User: A phenylalanine on the target, an AbiEii/AbiGii family nucleotidyl transferase from Acidimicrobiia, offers its aromatic ring to a 67-residue minibinder. These are the two chains.

Target: MTADGSDGFDPDLILAVLDAHGVEYLLVGGIAARAYGAQRRTADVDCVPNTTIENLERVSAALRDLKARLRVGGMTDEEARQLPVQLNAATLAAFGSSTWMTDAGPLDLLVELRDRAGGRHTYNDLVGRAVRYEVGDLTVVLASLDDIIASKEFAGREKDRDGLPELMQLQQRLHDDGSP

Starting binder: RRERDRAEALKALRAIERWFERNGGRSRNDARQLLVLATGVLKKYPDDPEIVRHFRRVRRQIVRRFF

How do they meet?

Advisor: The structures and binding effects here all come from computation, and none is measured. That ring is the target's Phe95, which forms a nonpolar surface with Leu83, Pro84 and Val85. The binder's second helix covers it with Gln33, Val36 and Leu37. From the first helix, Trp19 lies on the target's loop from Val72 to Met75, and Arg22 forms a salt bridge with the target's Glu79.

User: The first step mutates both binder helices, with Ala12Ser + Asp30Glu. What happens?

Advisor: The pair scores level with the start, which remains the best design so far. Ser12 rests on the target's Pro84 as alanine does. Glu30, one carbon longer than aspartate, keeps both the contact with the target's Val72 and the hydrogen bond to its Gly73 backbone.

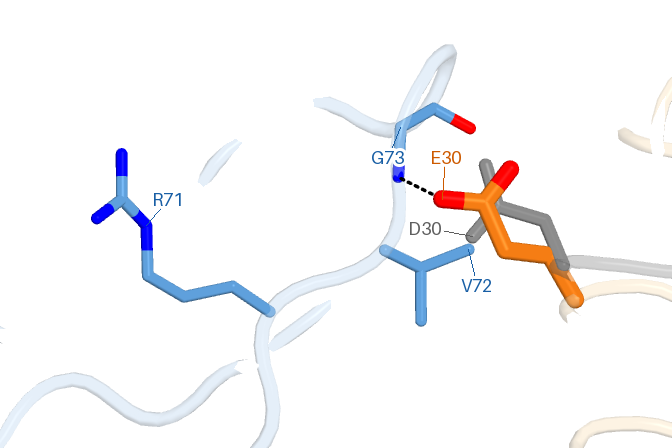
Asp30Glu near Val72 and Gly73, with the old side chain gray, the new one orange and target residues blue. Dashes in these pictures mark polar contacts in a single prediction; some don't hold up in repeat predictions, and the text doesn't count them.

User: What about Arg32Tyr, on the second helix?

Advisor: No real change is predicted, so it is left behind. Arginine only grazes the target's Phe95, and tyrosine merely brushes Ala94 and Phe95. Neither side chain appears to contribute much packing.

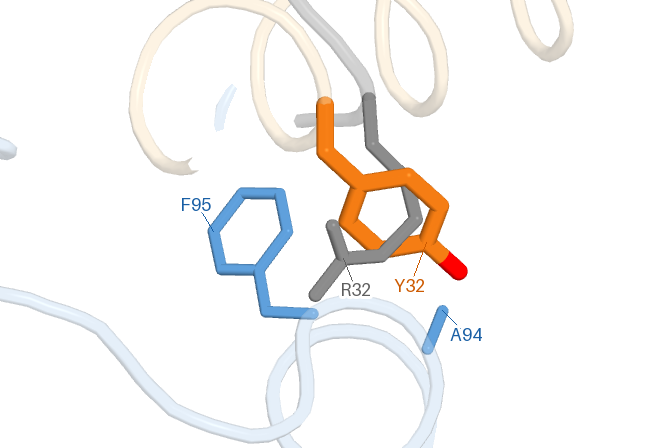
Arg32Tyr beside the target's Ala94 and Phe95.

User: And Leu37Glu, further along that helix?

Advisor: It is predicted to destabilize the complex severely and is dropped. Leucine nestles among the target's Leu83, Pro84, Val85 and Phe95, whereas the glutamate variant cannot be placed reliably. A carboxylate there would probably have to shed water with no polar partner to compensate.

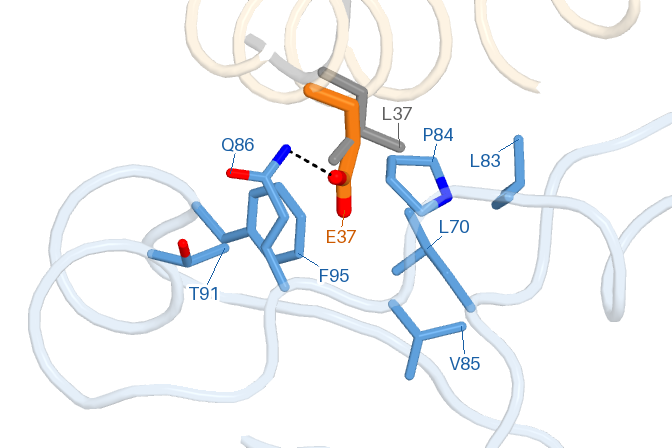
Leu37Glu among the target's Leu83, Pro84, Val85 and Phe95.

User: How does Trp19Ile fare on the first helix?

Advisor: It scores about the same as the start and is not kept. Tryptophan covers the target's Val72, Gly74 and Met75 and hydrogen bonds to the Gly73 backbone. The smaller isoleucine touches only Met75 and Glu79, and neighboring binder residues lose contacts too. The binder's Gln33 gains a backbone bond to Phe95, but the contacts do not fully explain the tolerance.

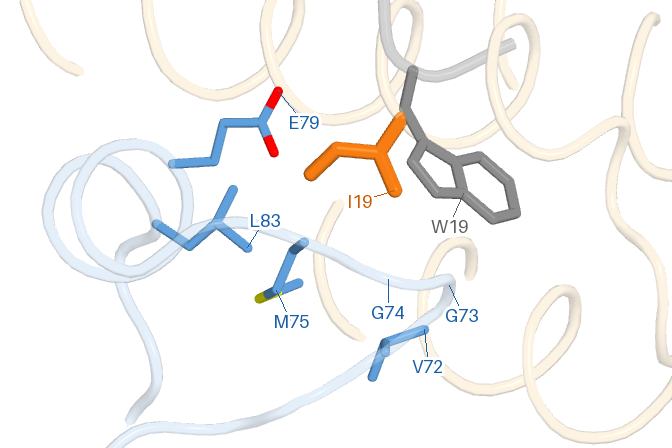
Trp19Ile against the target's Val72, Gly73, Gly74, Met75 and Glu79.

User: What does Leu34Gly + Leu37Met do?

Advisor: This pair scores below the start and is discarded. Gly34 gives up leucine's hold on the target's Val72, Met75 and Leu83. Met37 stays on the nonpolar surface, trading Leu83 for Leu70. Glycine could leave a gap and loosen the helix, though the two effects cannot be separated.

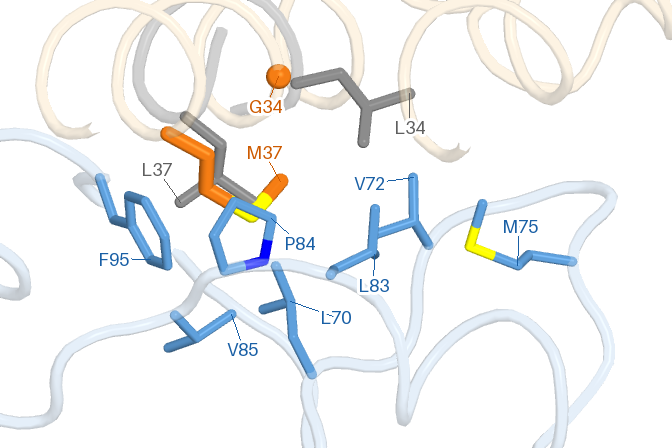
Leu34Gly + Leu37Met near the target's Val72, Met75, Leu83 and Phe95.

User: And Asn29Leu + Leu34Ala?

Advisor: Together they are predicted to destabilize the complex, so the start stands. The variant's placement is uncertain. Leucine's side chain cannot replace the hydrogen bond from the binder's Asn29 to the target's Ser97 backbone, and alanine has little of Leu34's nonpolar bulk. Either loss could matter.

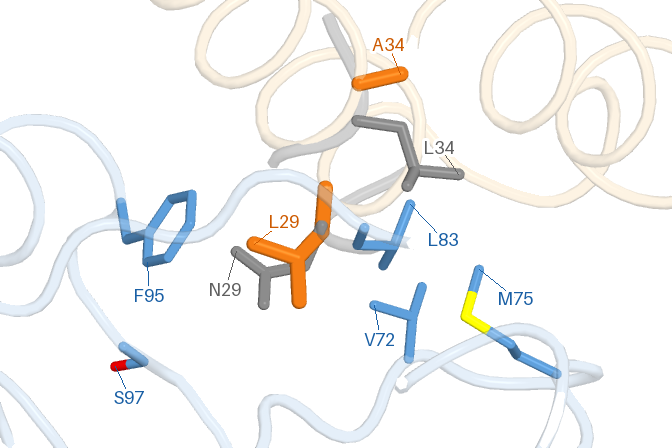
Asn29Leu + Leu34Ala near the target's Val72, Met75, Leu83 and Ser97.

User: What comes of Ala12Lys?

Advisor: Predicted stability is essentially unchanged, and alanine stays. Lysine keeps the target's Pro84 and reaches Gln82, while the binder's Trp19 and Arg22 lose their bonds to the target's backbone. These and other small shifts may cancel out.

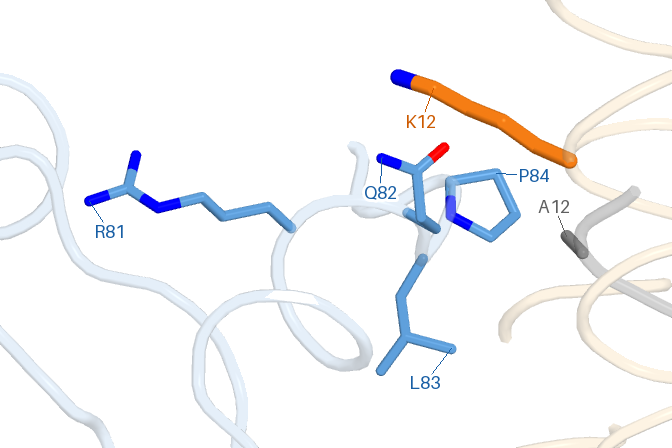
Ala12Lys beside the target's Gln82 and Pro84.

User: How about Ala12Met + Val36Ile?

Advisor: The pair ties with the start and is not adopted. Met12 adds the target's Leu83, but the binder's Ile16 loses it, and the binder's Leu37 slips off Pro84. Ile36 meets the target's Ala94 and Phe95, just as valine does. The extra bulk seems mainly to redistribute the packing.

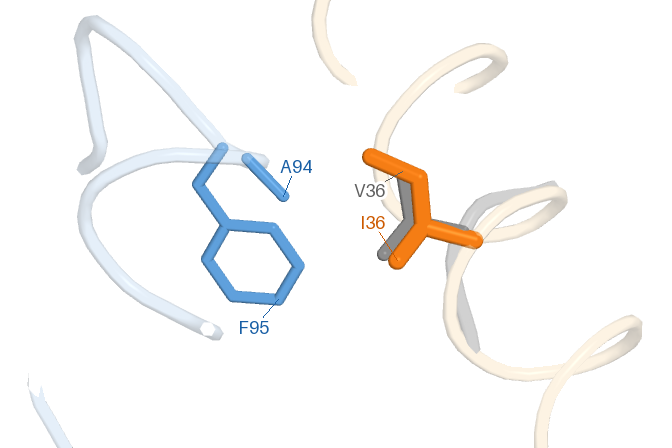
Val36Ile against the target's Ala94 and Phe95.

User: What is the result of Lys11Glu + Leu34Tyr?

Advisor: It scores below the start and is set aside. Glu11 loses lysine's faint contact with the target's Gln82. Tyr34 keeps Val72 and Met75 but misses Leu83, and the binder's Trp19, Arg22 and Asp30 all lose their bonds to the backbone at Gly73 and Gly74. The ring may crowd that loop, although the charge reversal could contribute.

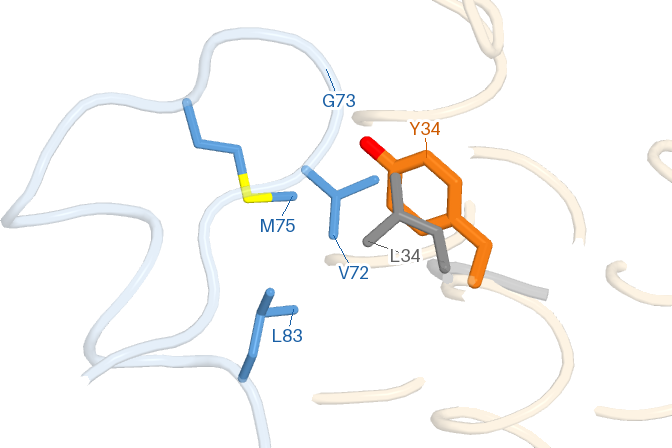
Leu34Tyr near the target's Val72, Gly73, Met75 and Leu83.

User: And Asn23Gln + Leu37Asn?

Advisor: Strong destabilization is predicted, and neither mutation is retained. No dependable bound arrangement emerges. The binder's Asn23 only skims the target's Gly74, so a polar amide replacing the well-packed Leu37 is the likelier cause. That would echo the glutamate result, though this step does not isolate it.

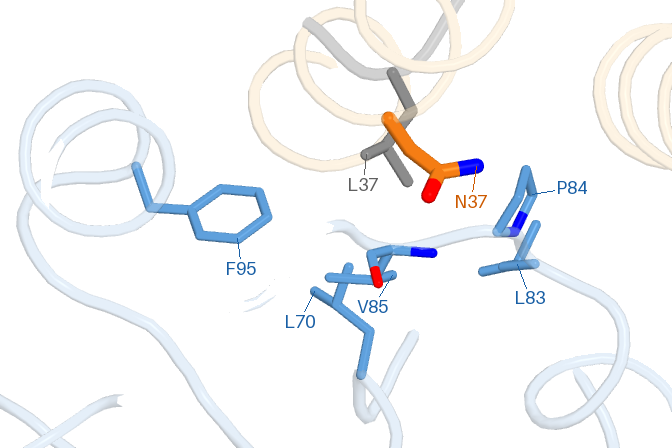
Leu37Asn facing the target's Leu83, Pro84, Val85 and Phe95.

User: What does Val41Ile do, on the second helix?

Advisor: It is predicted to stabilize the complex and becomes the best design so far. Valine hardly reaches the target's Pro84, while isoleucine, one carbon larger, settles against it, plausibly extending the nonpolar seal. The binder's Ala12 eases off Pro84, and its Ala15 and Gln33 pick up the target's Glu79 and Ser98, respectively.

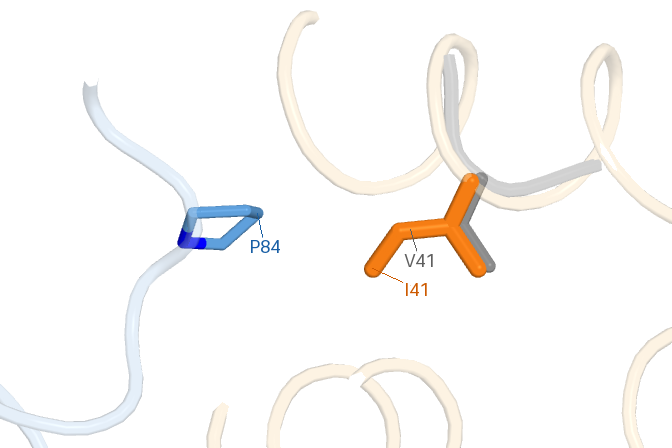
Val41Ile at the target's Pro84, with the old binder laid onto the new pose.

User: With Ile41 in place, how does Ala12Glu + Arg22Ala compare?

Advisor: It scores far below the best design so far and is rejected. The variant has no trustworthy pose. Alanine cannot supply Arg22's salt bridge to the target's Glu79 or its bond to the Gly74 backbone, and Glu12 would bring a negative charge near the target's Leu83 and Pro84. Both are plausible costs.

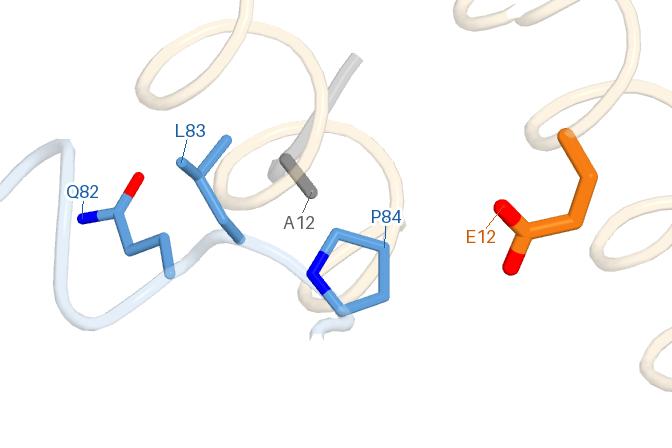
Ala12Glu near the target's Gln82, Leu83 and Pro84, with the variant laid onto the earlier design's pose.

User: And Arg18Leu + Leu37Glu?

Advisor: The complex is predicted to be greatly destabilized, so Val41Ile remains the only mutation kept. How this variant sits is unresolved. It gives up a salt bridge from the binder's Arg18 to the target's Glu79, but Leu37Glu alone is already very damaging, so this says little about Arg18.

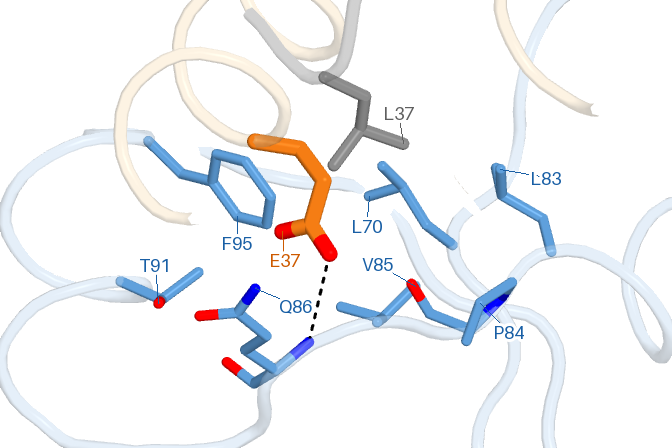
Leu37Glu at the target's Leu83, Pro84, Val85 and Phe95.

User: What happens with Ala15Ile + Leu37Ile?

Advisor: The pair scores far above the best design so far and takes its place, with Ile41 retained. Ala15 touches only the target's Glu79, whereas Ile15 spans Met75, Glu79 and Gln82. Ile37 keeps all of leucine's partners. The binder's Lys11 gains a hydrogen bond to Gln82 and its Ala12 settles on Leu83 and Pro84, while the Arg18 salt bridge is among the losses. Better filling at 15 and a snugger shape at 37 could both help, and neither is tested alone.

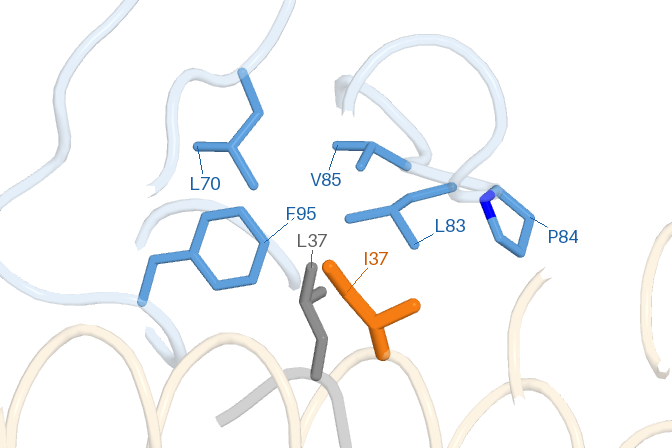
Leu37Ile among the target's Leu83, Pro84, Val85 and Phe95.

User: How does Gln33Tyr fare on that design?

Advisor: Destabilization is predicted, so glutamine stays. Tyrosine preserves the contact with the target's Phe95 and the bond to the Ser97 backbone, and adds packing on Leu70, Ser97 and Ser98 and a bond to the Thr99 backbone. The binder's Arg32 loses a bond to the Ala94 backbone, but the contacts alone do not account for the decline.

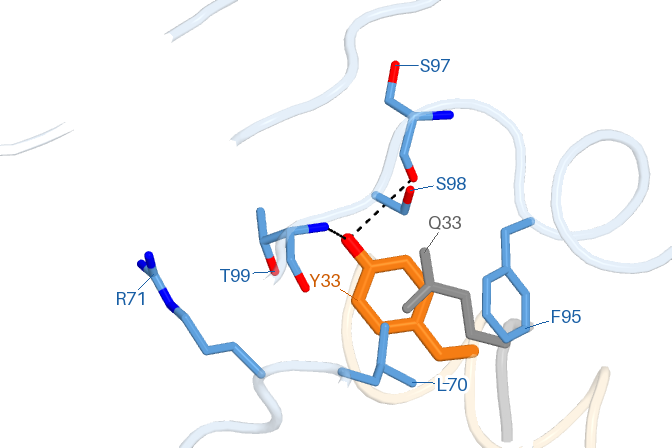
Gln33Tyr near the target's Leu70, Phe95, Ser97, Ser98 and Thr99.

User: And Ile15Tyr + Ile37Lys?

Advisor: This scores far below the best design so far and is not carried forward. Its binding geometry is uncertain. Lys37 would put a charge against the target's nonpolar surface, and Tyr15 might be too large for isoleucine's space by the target's Met75. Their shares of the loss are unknown.

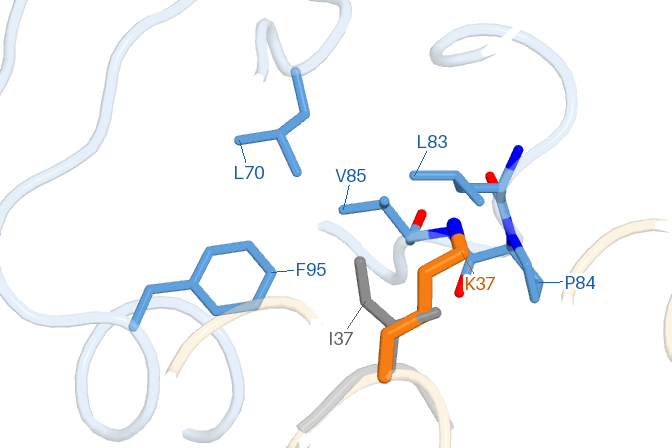
Ile37Lys near the target's Leu83, Pro84, Val85 and Phe95, with the variant laid onto the earlier design's pose.

User: Which design is best overall?

Advisor: The one carrying Ala15Ile + Leu37Ile + Val41Ile. It scores far above the start, and its interface is predicted with confidence.

Final binder: RRERDRAEALKALRIIERWFERNGGRSRNDARQLLVIATGILKKYPDDPEIVRHFRRVRRQIVRRFF

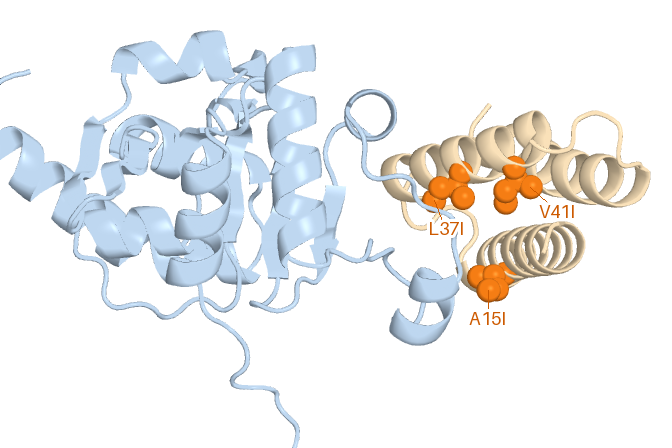
The whole final complex, with the target pale blue, the binder pale orange and the side chains that differ from the start as orange spheres.

User: What does this target want from a binder?

Advisor: The predictions favor branched nonpolar side chains along the center of the interface. Binder position 37 suits isoleucine or leucine against the target's Leu83, Pro84, Val85 and Phe95, and every variant with a charged or polar residue there scores far lower. Isoleucine at 41 extends the packing on Pro84. Isoleucine at 15, favored together with Ile37, covers the target's Met75, Glu79 and Gln82. Leucine at 34 seems to fit Val72 and Met75, since glycine, alanine and tyrosine all score lower, though each comes with a second mutation.

Around this center, the best-scoring design keeps Arg22 paired with the target's Glu79, and Asn29 and Gln33 bonded to the target's Ser97 backbone. Binder positions 12, 19, 30, 32 and 36 accept some substitutions with no predicted gain. The predictions argue against tyrosine at 33, against losing Arg22 while adding Glu12, and most consistently against polarity at 37.